# A nanobody against a BFN domain-containing protein

The surface covered by this nanobody lay mostly across the β-strands of its target, a BFN domain-containing protein, and took in the N-terminus and nearby loops. It mixed hydrophobic side chains with many charged ones, mostly acidic. All structures and binding effects described here came from computation, not from measurements at the bench.

Target sequence: MLHKVDILGLALDQDSKTPILVLKTVDTQETIPIWIGLLEATAIASALQEVHFERPMTHDLFKNFIAMMHVDVERIEVCDLKENTFYARIYFASGDNEFSIDARPSDAVAMAVRFSAPVFVDEKVIAALKPDGGARTYEVKDKSEEGKKWAEYLASLSPDDFGKYKV

Starting nanobody: QVQLVESGGGLVQPGGSLRLSCAASRSSRRIVDMGWYRQAPGKERESVASHLSGGRIDYADSVKGRFTISRDNAKNTVYLQMNSLKPEDTAVYYCTTILRGNSDPSWGQGTQVTVSS

Predicted structure:
């Protein structure tokens, strides 16, 4: 059973300095934390805050290509959790044709935000986060405050802060 | 903004059948998911069945093999065929949709299903 989720935001694991993507089921109000990379968090945060860079970043370039091909993103599904690895799929539509590709949840969500596509999580992913079946086990810090910190950090960056590459 | 109109609820004896239908008004946004939730008195609302674009169908374990969801995309209508009804199926059944570009589900007003002898 798939559950529709809201993207609550991004948080920072203070110990590892690893970004956390926070999802919440609309129907059951369950919180789903997904540890992701810094660059992936940047891609999500920039889309959520509508931050526009002078040059298209990778996810913006992908969006531009998909749009040029007259393809839409229908939805994404966070579909599995195996050996501490989250799996996702991006579902596309082109006219009467539908297809999907495997993706990291971070990249799938980055595209979902850019296309305003709904995000779903499979119940088996939620169950895997609760091995004892209790209504607990993990606690994610207040994501609204960490999300604001991420947004402020990204808003303070210039192209030089991402390195001086010829890309 | 989609309006959802449910119909087909009522009173039925145990072992009976009902067919619910839900018509969605036209929208400029594409419908990604159409489905059914139910809420029994004193219980939390639960997902019953969903029909996603691309043909994926999900059922709650409690209704598998008894309920069948179907979707008519041309009419923006979803159906729930409920067979072998049990007293525990007594609930208000809500039609839901998820539109492309909207994170919140749209809800119908609900239709009462009562399974009682």
């Amino acid at each position: 059973m798939l559950h529709k989720v809201d993207i609550l935001g991004l948080a920072l694991d203070q110990d590892s300095k690893t970004p956390i993507l926070v999802l919440k089921t609309v129907d059951t109000q369950e919180t789903i934390p997904i540890w992701i990379g810094l660059l992936e968090a940047t891609a999500i945060a920039s889309a959520l805050q509508e931050v526009h860079f002078e040059r298209p970043m990778t996810h913006d370039l992908f969006k531009n290509f998909i749009a040029m091909m007259h393809v839409d993103v229908e939805r994404i599904e966070v579909c599995d959790l195996k050996e501490n690895t989250f799996y996702a799929r991006i579902y596309f539509a082109s006219g009467d044709n539908e297809f999907s590709i495997d993706a990291r949840p971070s990249d799938a969500v980055a595209m979902a935000v850019r296309f305003s596509a709904p995000v779903f999580v499979d119940e088996k992913v939620i169950a895997a986060l609760k091995p004892d079946g209790g209504a607990r086990t993990y606690e994610v810090k207040d994501k609204s405050e960490e999300g604001k910190k991420w947004a402020e950090y990204l808003a303070s960056l210039s192209p030089d802060d991402f390195g001086k590459y010829k890309v | 903004q989609v309006q959802l109109v449910e119909s087909g609820g009522g009173l039925v004896q145990p072992g009976g059948s009902l067919r619910l239908s839900c018509a969605a008004s036209r929208s400029s946004r594409r419908i990604v998911d159409m489905g059914w939730y139910r809420q029994a008195p004193g219980k939390e609302r639960e997902s019953v069945a969903s029909h996603l674009s691309g043909g994926r169908i999900d059922y709650a374990d409690s209704v598998k093999g008894r309920f069948t969801i179907s979707r008519d995309n041309a009419k923006n209508t979803v159906y729930l065929q409920m067979n072998s009804l049990k007293p525990e199926d007594t609930a208000v059944y809500y039609c839901t949709t998820i539109l492309r570009g909207n994170s919140d589900p749209s809800w119908g007003q609900g239709t009462q299903v009562t399974v009682s002898s």

Residues were numbered sequentially along each chain, without an antibody numbering scheme. Every mutation was in the binder, and each mutant was compared with the baseline, the best design up to that point.

## CDR2 and the target's N-terminus

According to the prediction, the p.Leu52Val mutant bound far worse than the baseline. Leu52, in CDR2, had rested against the target's Leu2, Arg75 and Phe120, and the mutant could not be placed reliably on the target. Valine is shorter and branches near the backbone, so it probably fell short of this largely hydrophobic patch.

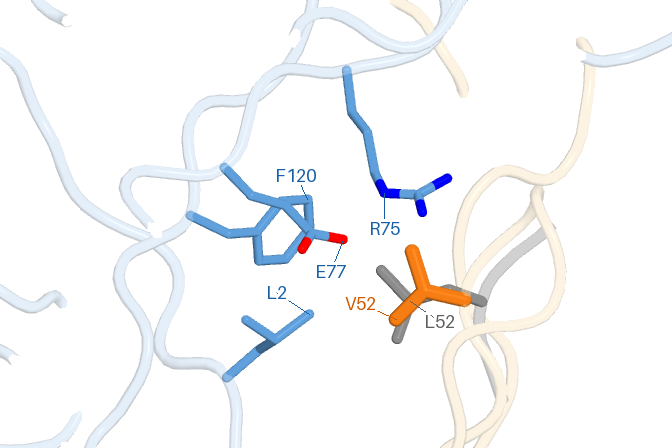
The p.Leu52Val mutation near target Leu2, Arg75, Glu77 and Phe120, with the old side chain gray, the new one orange and target residues blue. These views use one predicted model apiece and draw its polar contacts as dashes; the text follows the consensus of the predictions, so the two can differ.

With p.Arg56Gln, the binder was predicted to grip the target far less well. Arg56 of CDR2 had lain against the target's Leu2 and formed salt bridges with Glu77 and Asp122. No trustworthy complex emerged with glutamine, which, being shorter and neutral, was presumably a poor partner for the two carboxylates.

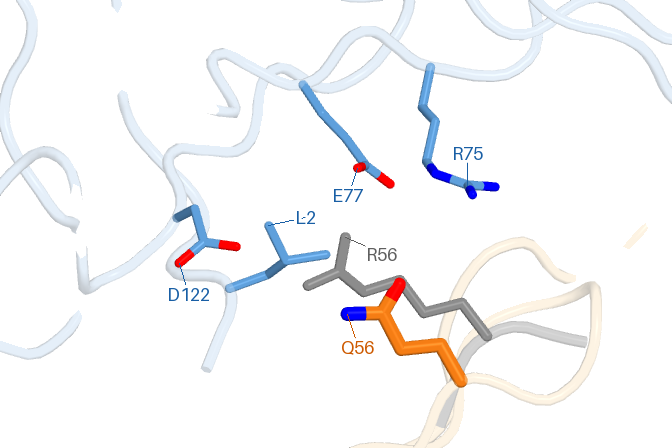
The p.Arg56Gln mutation near target Leu2, Arg75, Glu77 and Asp122.

A mutant carrying p.Asp58Lys and p.Pro105Ala was built from the baseline and was modelled as much the weaker binder. Asp58 in CDR2 had touched the target's Met1 and hydrogen-bonded to the Leu2 backbone, while Pro105 in CDR3 had touched Val26. The mutant's position was uncertain. Charge reversal beside the target's N-terminus was a plausible cause, but the two mutations could not be separated.

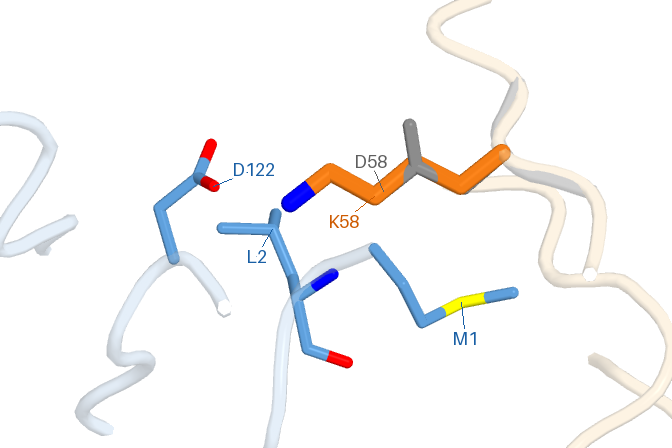
The p.Asp58Lys mutation, laid onto the baseline's pose, near target Met1, Leu2 and Asp122.

## The acidic edge at target Asp72 and Glu74

Predicted affinity following p.Arg100Thr turned out higher, and this mutant became the baseline. Arg100 in CDR3 had formed a salt bridge with the target's Asp72, whereas threonine nestled against Glu74. The binder's Arg30 gained contact with target Ala93, and its Val32 with Glu74. A backbone hydrogen bond to target Ser116 passed from binder Gly101 to Asn102, while framework Tyr37 lost its hydrogen bond to target Asp27 and Ser47 left Met1. A compact side chain may have let the loops settle better, outweighing the lost salt bridge.

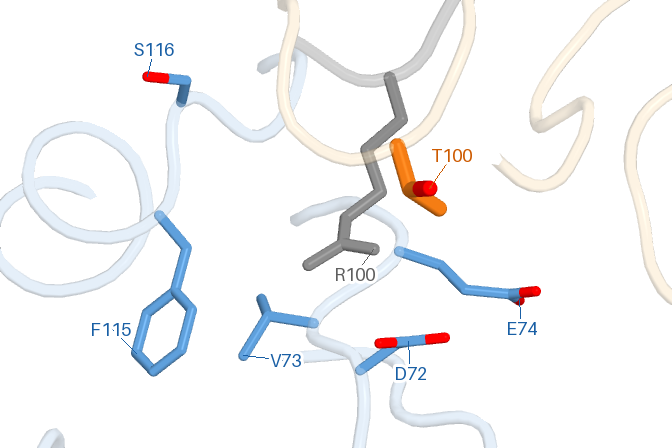
The p.Arg100Thr mutation near target Asp72, Glu74, Phe115 and Ser116.

The computed change in binding for p.Arg30His was a decrease. Arg30, in CDR1, had paired with the target's Glu74, leaned on Ala93 and hydrogen-bonded to the Gly95 backbone. Histidine only grazed Glu74, likely lacking both the reach and the dependable positive charge that suited this acidic edge.

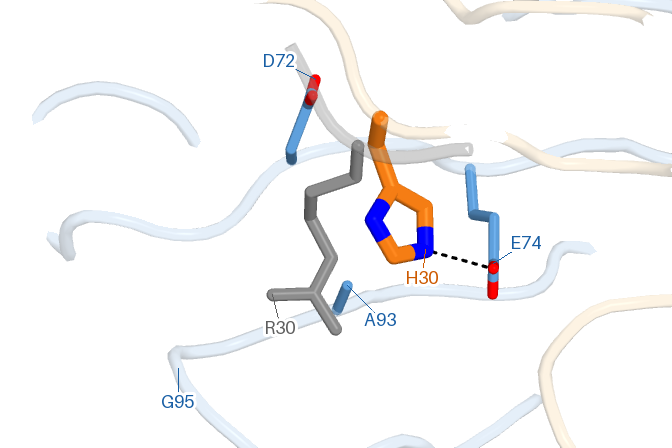
The p.Arg30His mutation near target Asp72, Glu74, Ala93 and Gly95.

The prediction had the mutant with p.Val32Asp and p.Gly54Thr binding far worse than the baseline. Val32 in CDR1 had sat against the target's Glu74, Arg75 and Pro118, while Gly54 in CDR2 just brushed Glu98. No dependable arrangement was found for the mutant. Burying a carboxylate beside target Glu74 could have been costly, as could losing glycine's backbone freedom.

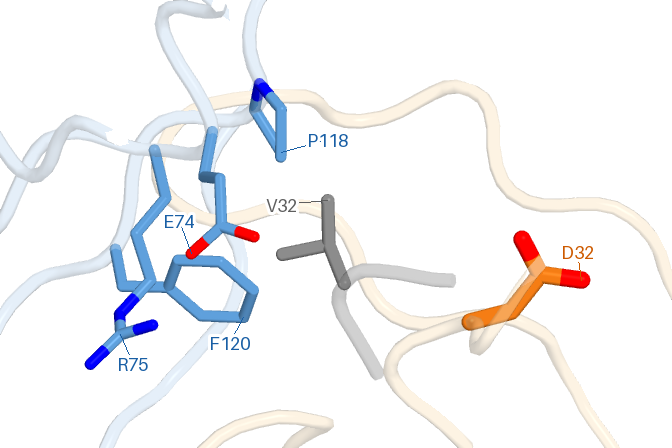
The p.Val32Asp mutation, laid onto the baseline's pose, near target Glu74, Arg75, Pro118 and Phe120.

## Around the CDR2 turn

With p.Ile57Thr, the binder's modelled grip was about the same, and the baseline was kept. Neither isoleucine nor threonine at this CDR2 position made lasting contact with the target, which probably explained why the added polarity mattered little.

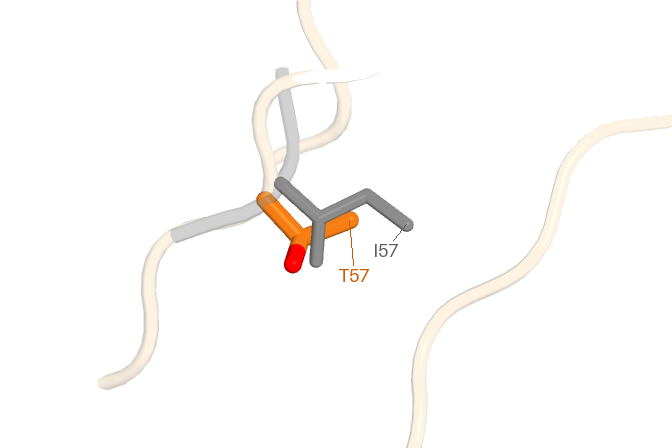
The p.Ile57Thr mutation, with no target residue close enough to be drawn.

The p.Ser53Thr mutant, built from the baseline, was predicted to be neither stronger nor weaker and was not carried forward. Ser53 in CDR2 had hydrogen-bonded to the target's Glu74 and Arg75. Threonine kept the hydroxyl and those bonds. It also showed packing against Glu74 and a backbone hydrogen bond to Arg75, with no evident benefit.

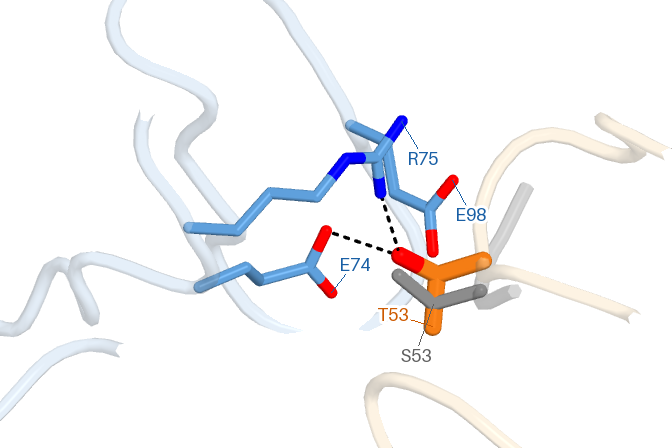
The p.Ser53Thr mutation near target Glu74, Arg75 and Glu98.

Computed affinity following p.Ser53Asp and p.Asp58His came out far lower. The mutations removed the binder hydroxyl that engaged target Glu74 and Arg75, and the carboxylate beside target Met1 and Leu2. No convincing complex remained. Aspartate, unlike serine or threonine, might have repelled Glu74, although the histidine could equally have been responsible.

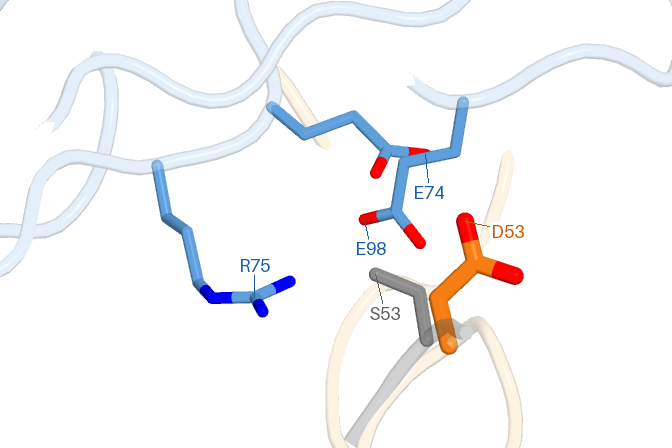
The p.Ser53Asp mutation, laid onto the baseline's pose, near target Glu74, Arg75 and Glu98.

## CDR3 and its neighboring loops

For p.Arg30Ser with p.Asn102Pro, the predicted change in binding was a large decrease. Arg30 had linked the target's Glu74, Ala93 and Gly95, and Asn102 in CDR3 had shared a backbone hydrogen bond with target Ser116. The mutant's placement was unresolved. Serine lacks arginine's reach and charge, and proline constrains the backbone and has no amide hydrogen, so either could have hurt.

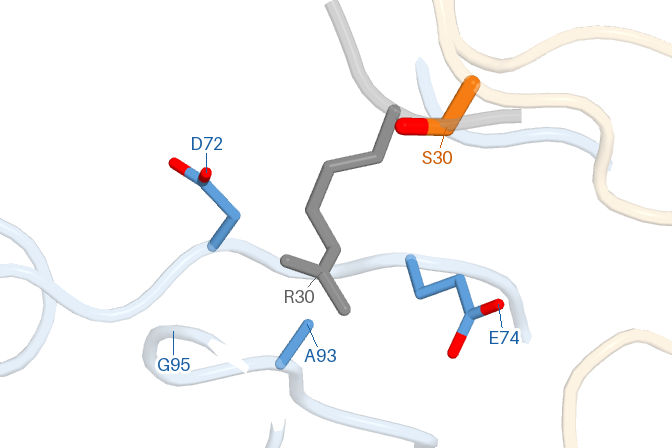
The p.Arg30Ser mutation near target Asp72, Glu74, Ala93 and Gly95.

According to the prediction, the mutant with p.Leu52Tyr and p.Asn102Tyr bound better, and it became the baseline. Tyr52 met the same target residues as leucine had, Leu2, Arg75 and Phe120, perhaps covering them more fully with its ring. Tyr102 only skimmed target Ser116 and Pro118 in this model, where asparagine had made a backbone bond to Ser116. The binder's Arg30 switched its salt bridge from target Glu74 to Asp72, its Asp104 gained one with Lys4, and its Ser103 left Pro118. Neither tyrosine could be credited alone.

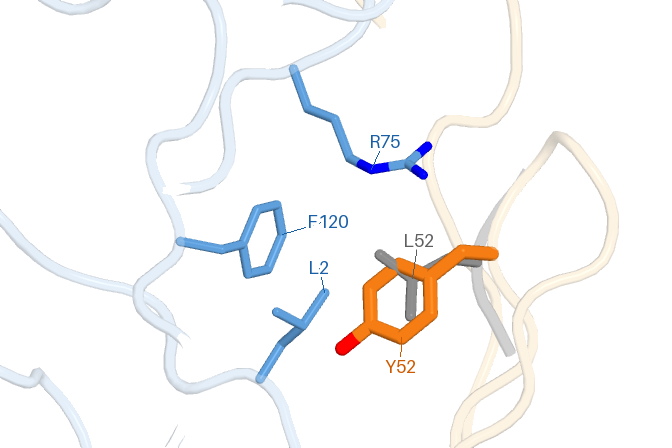
The p.Leu52Tyr mutation near target Leu2, Arg75 and Phe120.

With p.Pro105Tyr, the binder was expected to grip the target better, and this mutation too was carried forward. By then Pro105 in CDR3 had no persistent target contact, whereas tyrosine lay against the target's Lys4. An aromatic ring can pack along lysine's aliphatic stem, and this added contact plausibly accounted for the gain.

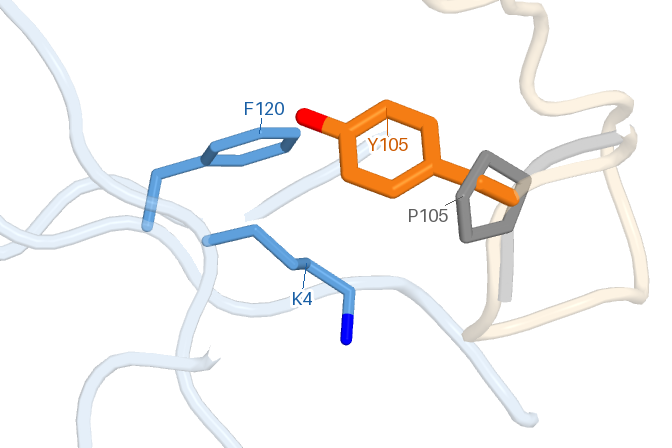
The p.Pro105Tyr mutation near target Lys4 and Phe120.

## The charged flanks of the interface

The p.Thr100Gly mutant was built from the baseline and was computed to be much the weaker binder. Thr100 had fitted against the target's Asp72 and Glu74, and glycine held neither. The binder's Arg30 also moved from Asp72 back to Glu74. Threonine's earlier advantage therefore seemed to need more than the removal of bulk: some side chain had to fill the space and perhaps steady the loop.

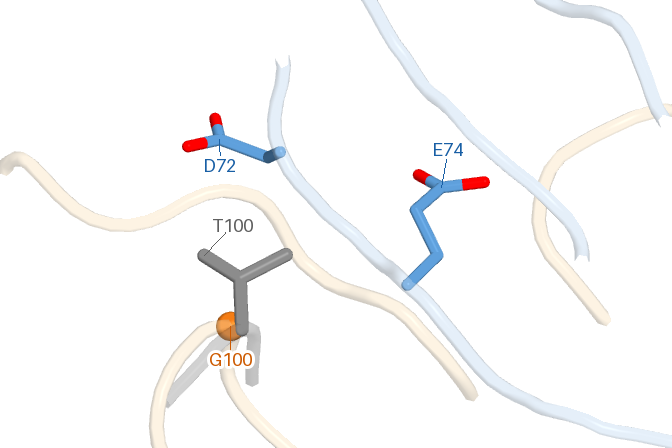
The p.Thr100Gly mutation near target Asp72 and Glu74.

Modelled affinity following p.Arg30Tyr turned out far lower. Tyrosine preserved this CDR1 position's packing on target Asp72 and Ala93 and its hydrogen bond to the Gly95 backbone, and added packing on Gly95. It could not keep the salt bridge to Asp72. Together with the histidine mutant, this suggested that positive charge mattered more here than surface coverage.

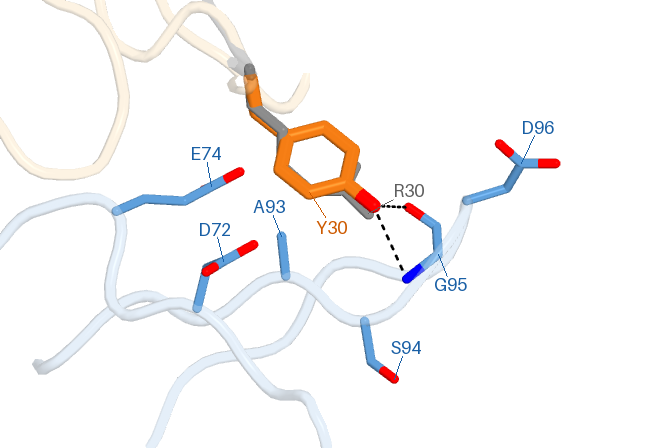
The p.Arg30Tyr mutation near target Asp72, Glu74, Ala93 and Gly95.

The predicted effect of p.Thr100Lys with p.Asp104Gln was a steep drop in binding. Lys100 traded threonine's packing for a salt bridge to target Asp72 and hydrogen bonds to the Val73 and Phe115 backbones. Gln104 in CDR3 escaped aspartate's unfavorable proximity to target Asp6 but lost the salt bridge to Lys4. The binder's Arg30 paired with Glu74 and released Ala93 and Gly95, while its Tyr102 lost a backbone bond to Ser116 seen in the baseline. These losses apparently outweighed lysine's new bonds, though neither mutation was tested alone.

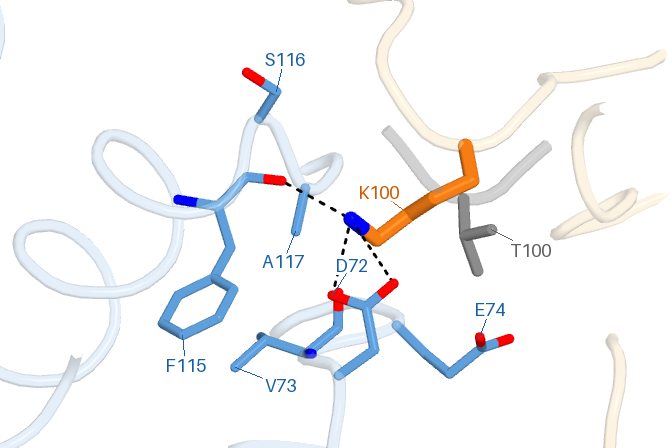
The p.Thr100Lys mutation near target Asp72, Val73, Glu74 and Phe115.

By the prediction, the mutant with p.Tyr52Ala and p.Arg56Lys bound far worse than the baseline. Ala52 gave up the target's Leu2 and Phe120 and scarcely reached Arg75. Lys56 kept Leu2 and the salt bridge to Glu77 but lost Asp122. In CDR1, Arg30 lost packing on target Asp72 and Ala93, and Val32 on Arg75. Both the emptied hydrophobic patch and the missing salt bridge may have contributed.

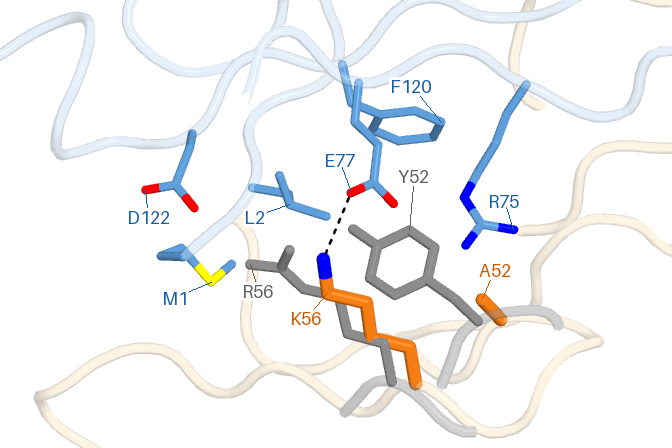
The p.Tyr52Ala and p.Arg56Lys mutations near target Leu2, Arg75, Glu77, Phe120 and Asp122.

With p.Arg56Tyr, the binder's expected grip was far weaker. Tyrosine made no stable target contact, abandoning Leu2, Glu77 and Asp122. The binder's Ser53 also lost its backbone bond to target Arg75, Thr100 left Glu74, and Arg30 shifted from Asp72 toward Glu74. As with glutamine, a neutral side chain seemed unable to replace a guanidinium group spanning two acids.

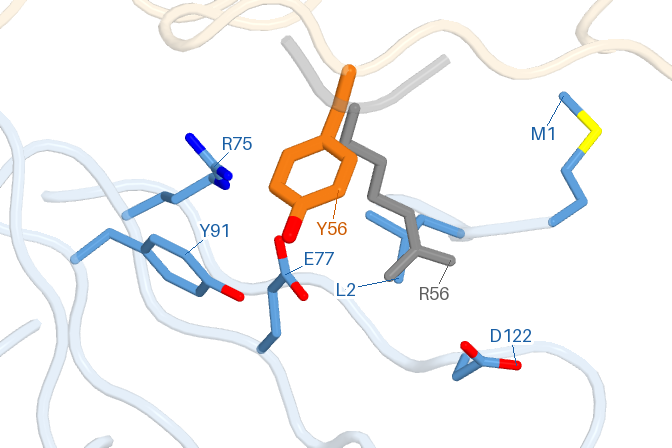
The p.Arg56Tyr mutation near target Leu2, Arg75, Glu77 and Asp122.

## What the target wanted from a binder

The best design carried p.Leu52Tyr, p.Arg100Thr, p.Asn102Tyr and p.Pro105Tyr. It was predicted to bind far better than the starting nanobody, with a confidently modelled interface.

Final nanobody: QVQLVESGGGLVQPGGSLRLSCAASRSSRRIVDMGWYRQAPGKERESVASHYSGGRIDYADSVKGRFTISRDNAKNTVYLQMNSLKPEDTAVYYCTTILTGYSDYSWGQGTQVTVSS

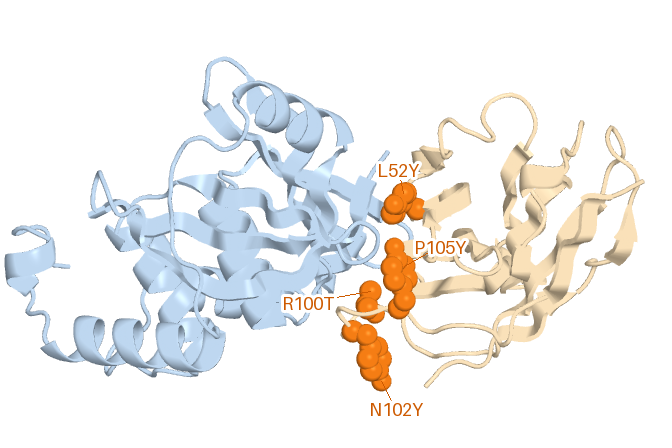
The whole final complex, with the target pale blue, the binder pale orange and the side chains that differ from the start as orange spheres.

The predictions favored a large hydrophobic or aromatic side chain at binder position 52, over target Leu2, Arg75 and Phe120, with an arginine on each flank. Binder Arg56 spanned target Glu77 and Asp122, and Arg30 engaged Asp72 or Glu74 while reaching the Gly95 backbone. In CDR3, they favored compact threonine at position 100 over both arginine and glycine, and tyrosine at 105 against target Lys4. Tyr102 kept a backbone bond to target Ser116 in the final model, but its ring's value was unresolved.

Serine and threonine served equally at binder position 53, beside target Glu74 and Arg75, and position 57 tolerated a polar replacement. The binder's Val32, Gly54, Asp58 and Asp104 were changed only in pairs of mutations, all unfavorable, so the case for keeping them was tentative. The predictions argued against shrinking position 52, replacing either flanking arginine with a neutral residue or stripping the side chain from position 100, and, less firmly, against placing new acids beside the target's Glu74.